The starting design is a 68-residue minibinder with three helices, set against tryptophanase from Mycobacterium sp. JS623, or possibly one domain of that protein. Every structure and every verdict on binding here comes from computation, and none from experiment.

Target sequence: MGGVNTRSGAHKPTQRPVLPDDTKLAWELADTARNHLSAAETSSVHIAIGLGDQFAAIDLLLTVIAREQVHADADLMATVTAWLDCYRGHDDEPRLRDLLAGVAAGACPARAPDAVRRDDPGLDAATA

Starting binder sequence: SERRVMIAIGLMRFRAELAGSPEAEEIFEEFAKILRANPDGEFSKADIKKARKLVKKLHKLVEEKEAN

Modelled complex:
């Protein structure tokens, strides 16, 4: 008779809000943007990371990605969003969140019907 | 440390882009003071803020040079 029991009354506290490693995130963004960074931007990112100023590095990288309309996959954008959620109250967080929204909107230039209305069932814009 | 190497590489690239700029040389000297004050690569918040301003100045100088 095992004293083991499966009292699974636990309701998903298993999702901890674990921040991604800021440095790893900065390098993933740098890789995403690498063909779009000027030499000055590349140097600025490297110096910021070396200083431990990952916020400044990520700020610049998101700015470049948005400006150049670089494709960033959904997993990377979700990681950036989670990272930003831990910076609520930071002076630059609202601006960066607006910037991030522009990156997501630019990733799908075909008009997405759900972005227009919620009750319009007849519009399959079908960017097919 | 790797952090200091990363900074040095970035500064070397700025120096190459801004060769001959007396204003840039002053900025590199101020950066060197920050690096000497933080030999272990653990930068104080005050020094990070100073260094960030210096990087912005270097970046602006490159942009001005490219616009001319």
């Amino acid at each position: 008779m095992g004293g083991v029991n499966t009292r699974s009354g636990a309701h998903k506290p298993t999702q901890r809000p674990v921040l991604p490693d800021d440095t790893k995130l900065a390098w993933e963004l740098a890789d995403t943007a690498r063909n779009h960074l000027s030499a000055a931007e590349t140097s600025s990112v490297h110096i910021a990371i070396g200083l431990g100023d990952q916020f400044a590095a990520i700020d610049l990288l998101l700015t470049v990605i948005a400006r150049e309309q670089v494709h960033a996959d959904a997993d990377l954008m979700a990681t950036v969003t989670a990272w930003l959620d831990c910076y609520r109250g930071h002076d630059d967080e609202p601006r960066l969140r607006d910037l991030l929204a522009g990156v997501a909107a630019g990733a799908c230039p075909a008009r997405a019907p759900d972005a227009v209305r919620r009750d319009d069932p007849g519009l399959d814009a079908a960017t097919a | 440390s790797e952090r200091r190497v990363m900074i040095a590489i970035g500064l070397m690239r700025f120096r190459a882009e801004l060769a001959g700029s007396p204003e840039a040389e002053e900025i590199f000297e101020e950066f060197a003071k920050i690096l000497r004050a933080n030999p272990d690569g653990e930068f104080s918040k005050a020094d990070i803020k100073k260094a960030r301003k210096l990087v912005k100045k270097l970046h602006k100088l490159v942009e001005e040079k490219e616009a001319n």

The binder sits along a helical stretch of the target, from Ala39 to Leu51, and reaches the loop just beyond. On the binder's first helix, Arg3 hydrogen-bonds to the backbone of target Gly50 and Leu51, while Met6, Ile7, Leu11, Phe14 and Glu17 lie along the target's surface. Phe31 from the second helix and Phe43 from a loop add nonpolar contacts. On the third helix, Arg52 forms a salt bridge with target Asp53, His59 hydrogen-bonds to target Ser44, and Ile48, Ala51, Val55 and Val62 supply packing.

Each variant is built on the working design, meaning the best one so far, and compared with it. All edits are to the binder.

The first variant has glycine in place of Ile7, valine in place of Arg52 and leucine in place of His59, and it ranks far lower. The model cannot place it reliably, so only the old contacts offer clues. Glycine removes the side chain that covers target Ile47, Gly50 and Leu51, and valine cannot form the salt bridge to target Asp53. Either loss could matter, but simultaneous edits cannot be judged separately.

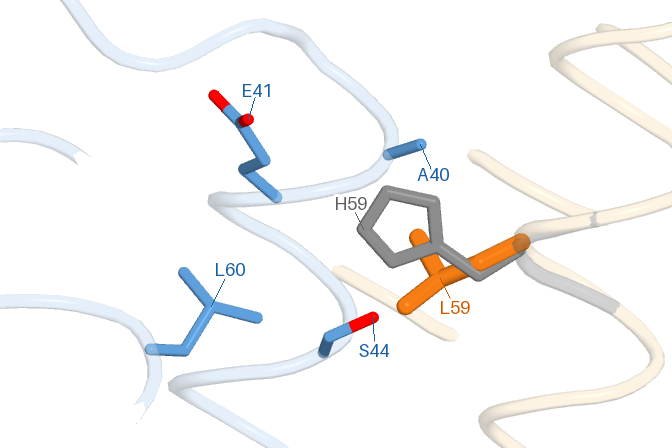
Leucine in place of His59 near target Ala40, Glu41 and Ser44, with the variant laid onto the earlier pose; in close-ups, old side chains are gray, new ones orange and target residues blue. Throughout, dashed lines are the polar contacts of just the one model drawn; some don't hold up in repeat predictions, and the text doesn't count them.

Glutamine in place of Arg3, lysine in place of Arg52 and asparagine in place of His59 make the binder much less likely to bind, by the model. No dependable pose emerges. All the replacements are polar, and lysine even keeps the charge, but they differ in reach and geometry. The original hydrogen bonds and salt bridge may need more than broadly similar chemistry.

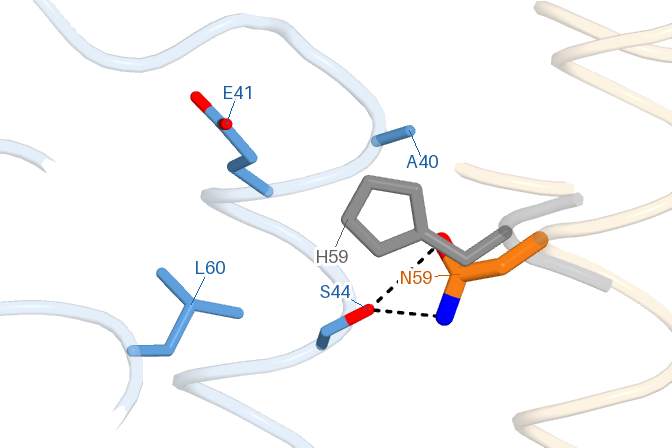
Asparagine in place of His59, with target Ala40, Glu41 and Ser44.

With phenylalanine in place of Glu17, the prediction is essentially level, and the edit is not kept. Both side chains rest against target Ala39 at the edge of the site. The ring finds no new partner, which suggests there is little to gain from nonpolar bulk here.

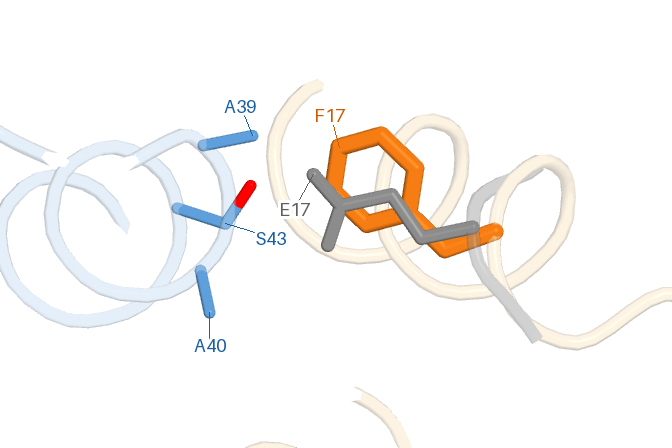
Phenylalanine in place of Glu17, with target Ala39, Ala40 and Ser43.

Combining phenylalanine in place of Leu11, valine in place of Phe14 and serine in place of Val55 is computed to be highly unfavorable. The pose becomes uncertain. All the original residues touch target Ile47, so enlarging one, shrinking another and making the third polar plausibly spoils the fit around that exposed hydrocarbon side chain.

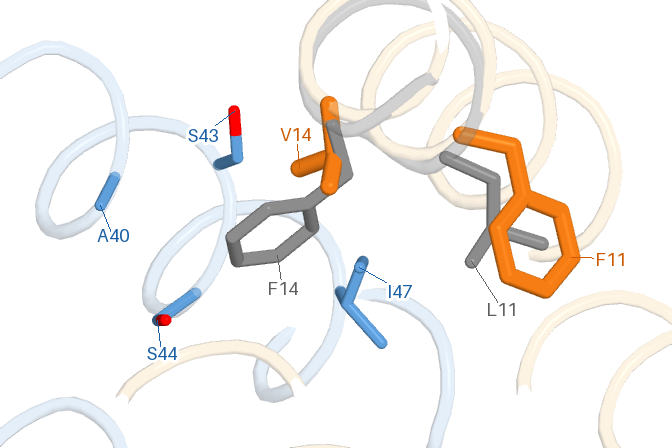
Valine in place of Phe14 and phenylalanine in place of Leu11, laid onto the earlier pose beside target Ala40, Ser43, Ser44 and Ile47.

A variant with methionine in place of Ile7, glutamine in place of Phe43 and phenylalanine in place of Val62 comes out far behind in the prediction. Met7 keeps the old partners, and Phe62 reaches target Ala39 as well as Ala40, but Gln43 only grazes target Leu51. Elsewhere, binder Arg3 loses its hydrogen bond to target Leu51, and binder Met6 leaves target Ile49. That end of the interface appears to loosen, though no single edit can be blamed.

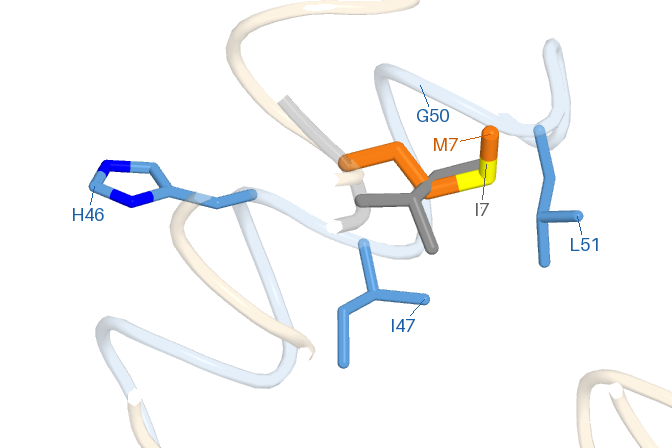
Methionine in place of Ile7, with target His46, Ile47, Gly50 and Leu51.

Leucine in place of Ile7, on its own, is predicted to destabilize the complex. It meets the same target residues, Ile47, Gly50 and Leu51, so the contacts do not explain the drop. The two side chains are isomers that branch at different carbons, and isoleucine's shape may simply fit this surface more closely.

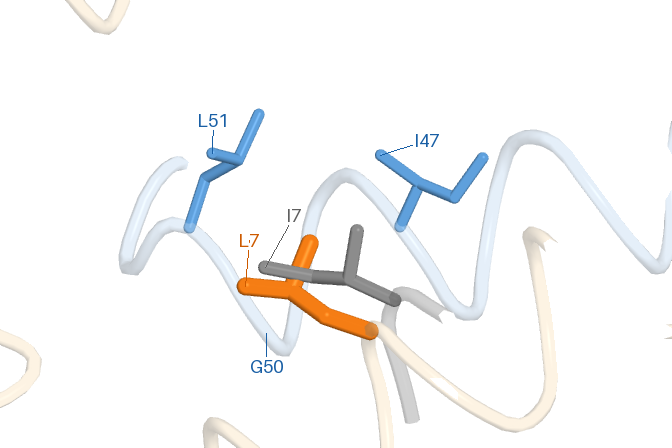
Leucine in place of Ile7, with target Ile47, Gly50 and Leu51.

Tryptophan in place of His59 ranks lower. The larger ring still lies against target Ala40, Glu41 and Ser44 and extends to target Leu60, but the hydrogen bond to Ser44 is gone. Touching more of the target is no guarantee of a better fit, and a broad, rigid ring may be awkward here.

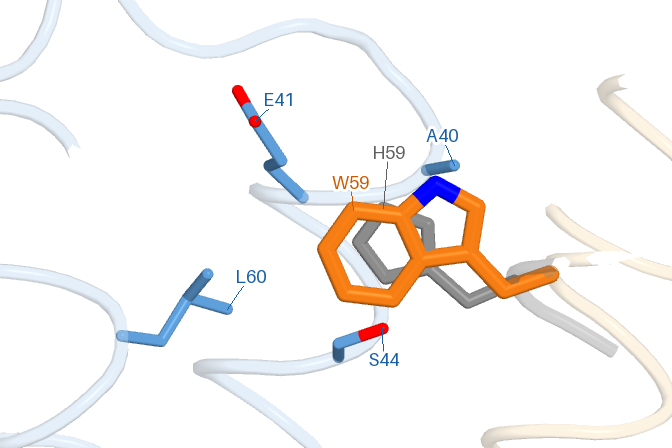
Tryptophan in place of His59, with target Ala40, Glu41, Ser44 and Leu60.

Methionine in place of Arg3, alanine in place of Leu11 and asparagine in place of Glu17 are together predicted to destabilize the complex severely. The model settles on no clear arrangement. Methionine's side chain cannot donate arginine's hydrogen bonds to the target backbone, and alanine has little reach toward target Ile47, so both polar anchoring and packing probably suffer.

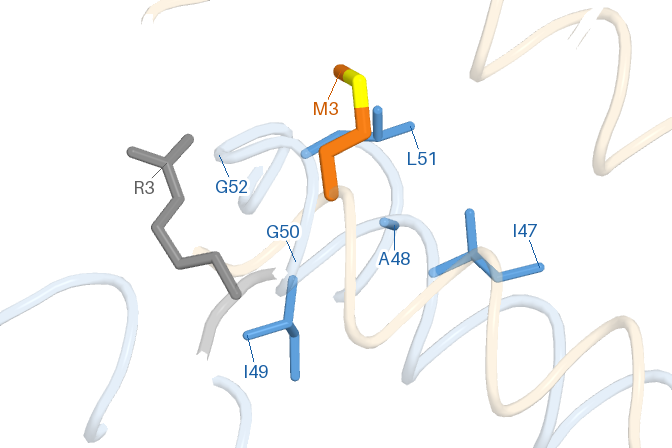
Methionine in place of Arg3, laid onto the earlier pose near target Ile49, Gly50, Leu51 and Gly52.

With proline in place of Glu17, glutamine in place of Phe43 and asparagine in place of His59, the design falls far behind in the prediction. It has no trustworthy pose to inspect. Proline lacks the backbone NH that a helix uses for hydrogen bonding and may distort the first helix, while glutamine removes the aromatic cover over target Leu51.

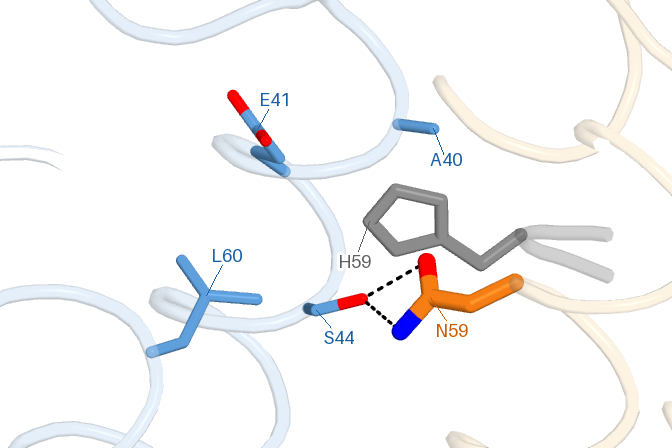
Asparagine in place of His59, with target Ala40, Glu41, Ser44 and Leu60.

The model finds binding much less likely with lysine in place of Ile7, aspartate in place of Glu17 and serine in place of Val55. It cannot dock this variant with any certainty. Ile7 and Val55 both shelter target Ile47, and bringing a charge and a hydroxyl to that nonpolar patch is probably costly, since both groups prefer water.

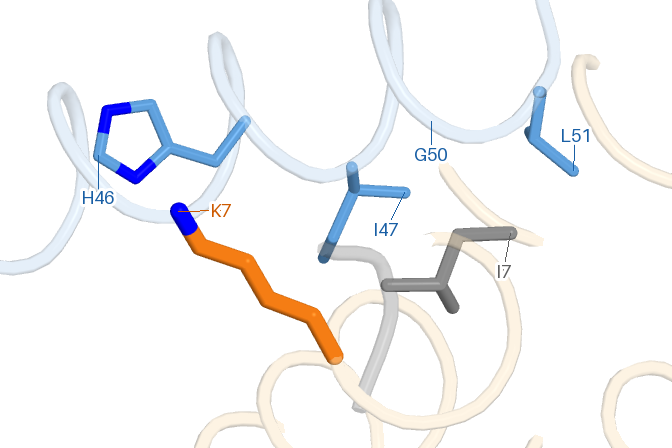
Lysine in place of Ile7, with target His46, Ile47, Gly50 and Leu51.

Leucine in place of Val55, isoleucine in place of His59 and asparagine in place of Val62 give a variant that ranks far lower. Its placement is unresolved. These positions lie on successive turns of the third helix, originally facing target Ala40, Glu41, Ser44 and Ile47. Reshaping the whole strip may keep the helices from sitting closely together.

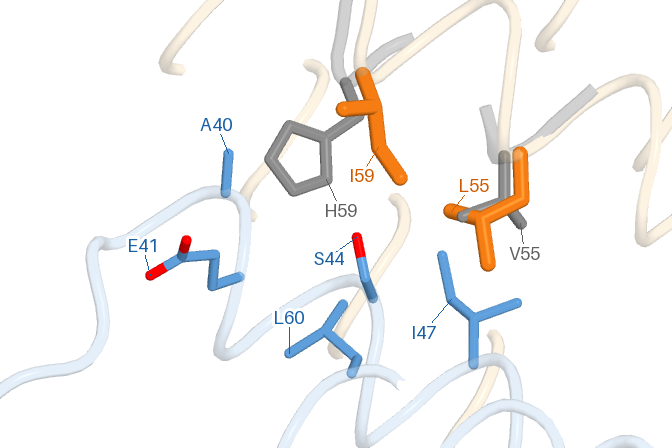
Leucine in place of Val55 and isoleucine in place of His59, with target Ala40, Glu41, Ser44 and Ile47.

Tyrosine in place of Leu11, valine in place of Ile48 and asparagine in place of Arg52 are computed to be strongly unfavorable as a set. Val48 adds a contact with target Leu51, but Tyr11 hardly reaches target Ile47, and Asn52 offers target Asp53 a neutral hydrogen bond instead of a salt bridge. Binder Arg3 also loses its bonds to the target backbone, and binder Ile7 slips off target Ile47. The disturbance thus spreads beyond the edited positions.

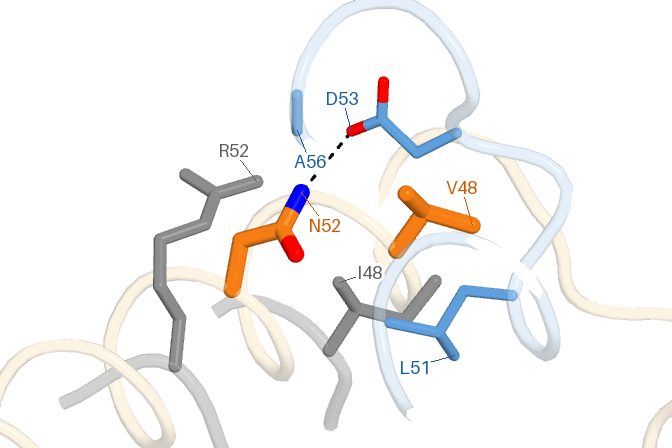
Asparagine in place of Arg52 and valine in place of Ile48, with target Leu51, Asp53 and Ala56.

Methionine in place of His59 is predicted to stabilize the complex, and this variant becomes the working design. Met59 lies against target Ala40, Glu41 and Ser44 without histidine's hydrogen bond. That bond is therefore dispensable in the model, and its loss is unlikely to be the whole explanation for tryptophan's result. A slim, flexible side chain may follow this surface better than either ring.

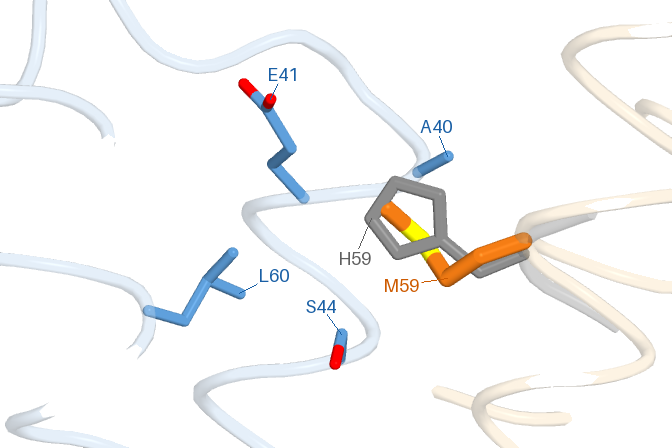
Methionine in place of His59, with target Ala40, Glu41, Ser44 and Leu60.

Valine in place of Arg52, now tried alone, comes out far behind in the prediction. The salt bridge disappears, and the short side chain merely brushes target Leu51 and Asp53. This is the clearest evidence that the long, positive arginine matters opposite the target's carboxylate. The earlier variants with lysine or asparagine here agree, although they carried other edits too.

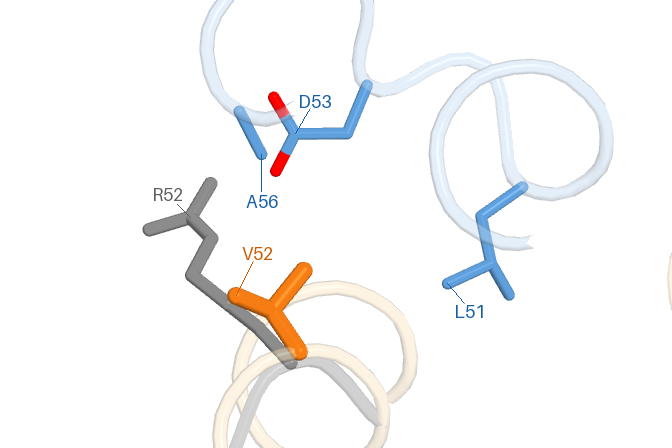
Valine in place of Arg52, with target Leu51, Asp53 and Ala56.

A variant with leucine in place of Met6, arginine in place of Lys49 and glycine in place of Ala51 ranks higher, and all three edits join Met59 in the working design. Leu6 keeps target Trp27, His46 and Ile49 and adds Gly50, which Met6 does not steadily touch in the preceding working design. Binder position 49 has no lasting target contact before or after, and binder Gly51 gives up most of alanine's contact with target Leu51. A snugger fit by leucine is a plausible reason for the gain, but no variant isolates it.

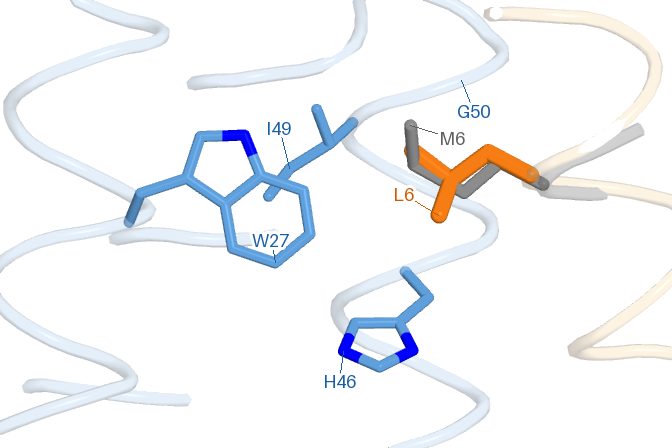
Leucine in place of Met6, with target Trp27, His46, Ile49 and Gly50.

Valine in place of Leu6, arginine in place of Glu17 and tyrosine in place of Val62 leave the binder far less likely to bind, by the model. The shorter Val6 loses target Ile49, and position 17 stays at the fringe. Tyr62 adds target Ala39, while binder Met59 trades target Ala40 for Leu60. Thinner packing at one end and crowding at the other could both contribute.

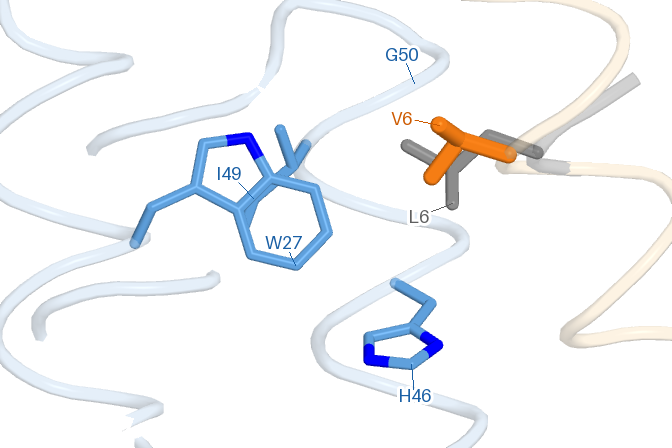
Valine in place of Leu6, with target Trp27, His46, Ile49 and Gly50.

Alanine in place of Leu11, arginine in place of Glu17 and leucine in place of Val55 are predicted to destabilize the complex greatly. Ala11 scarcely meets target Ile47, and Arg17, like the glutamate, only skims target Ala39 and Ala40. Leu55 keeps target Ser44 and Ile47, but binder Met59 loses Ser44. Extra bulk at position 55 apparently does not make up for the missing leucine at position 11, and may displace its neighbor.

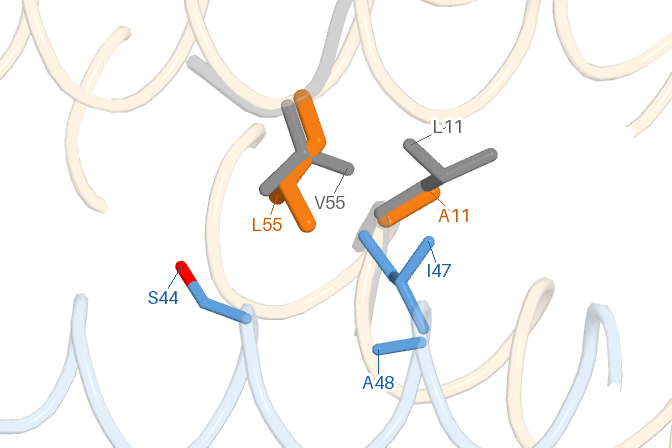
Leucine in place of Val55 and alanine in place of Leu11, with target Ser44, Ile47 and Ala48.

Tyrosine in place of Phe14 ranks about the same, so phenylalanine stays. The ring still covers target Ala40, Ser43 and Ile47, and the new hydroxyl hydrogen-bonds to target Ser44 and the backbone of Ala40. Meanwhile, binder Met59 loses target Ala40 and Glu41. The new bonds may be offset by that lost packing and by the cost of taking a hydroxyl out of water.

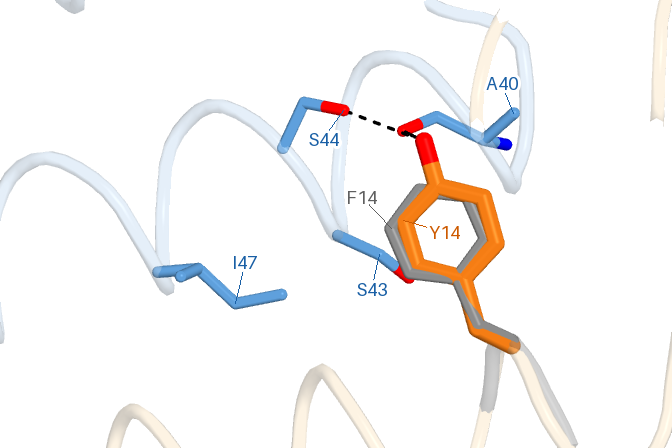
Tyrosine in place of Phe14, with the old binder laid onto the new pose beside target Ala40, Ser43, Ser44 and Ile47.

Aspartate in place of Glu17, valine in place of Phe31 and tyrosine in place of Ile48 prove highly unfavorable in the computation. No convincing pose is found. Valine probably cannot reach target Ile47 from the second helix as phenylalanine does, and tyrosine may crowd target Asp53 near the salt bridge.

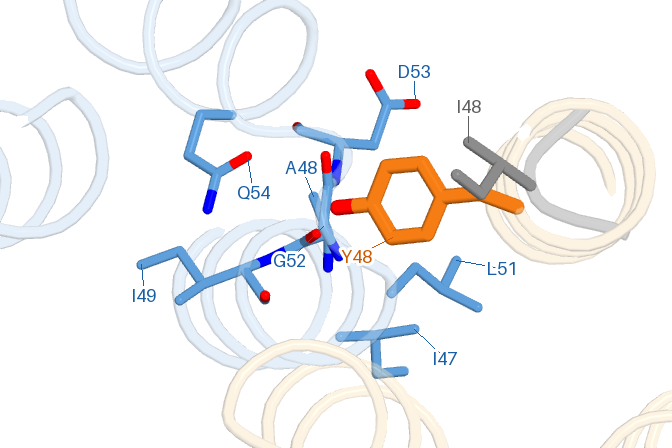
Tyrosine in place of Ile48, laid onto the earlier pose near target Leu51, Gly52, Asp53 and Gln54.

The best design overall carries leucine in place of Met6, arginine in place of Lys49, glycine in place of Ala51 and methionine in place of His59. It ranks higher than the starting design, and its interface is predicted with confidence.

Final binder sequence: SERRVLIAIGLMRFRAELAGSPEAEEIFEEFAKILRANPDGEFSKADIRKGRKLVKKLMKLVEEKEAN

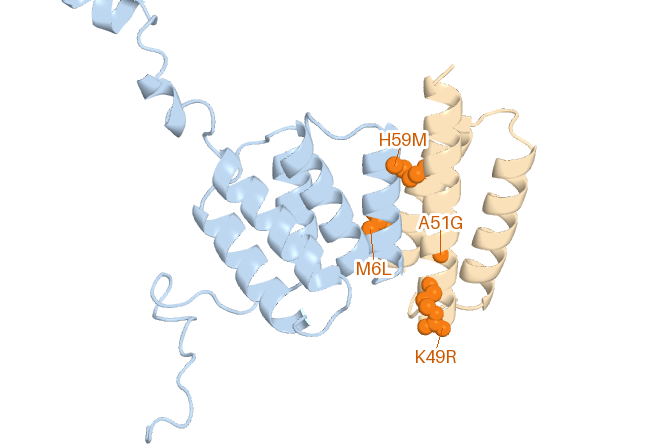
The whole final complex, with the target pale blue, the binder pale orange and the side chains that differ from the start as orange spheres.

For this target, the predictions favor close nonpolar packing around its Ile47 and Leu51, supplied by binder Ile7, Leu11, Phe14, Phe31, Phe43 and Val55. Shape counts as well as greasiness: isoleucine is preferred to leucine at position 7, while position 14 accepts phenylalanine or tyrosine. They also favor Arg52 opposite target Asp53, with Ile48 alongside, and the best design retains Arg3 against the backbone of target Gly50 and Leu51.

Flexible methionine is the preferred residue at binder position 59, over target Ala40, Glu41 and Ser44. Leucine at position 6, beside target Trp27, and a small valine at position 62 belong to the best design, though their support comes only from combined edits. Position 17 appears to offer little. The predictions argue against giving up the salt bridge or putting tryptophan at position 59 and, less directly, against shrinking the side chains around target Ile47 or making them charged or strongly polar.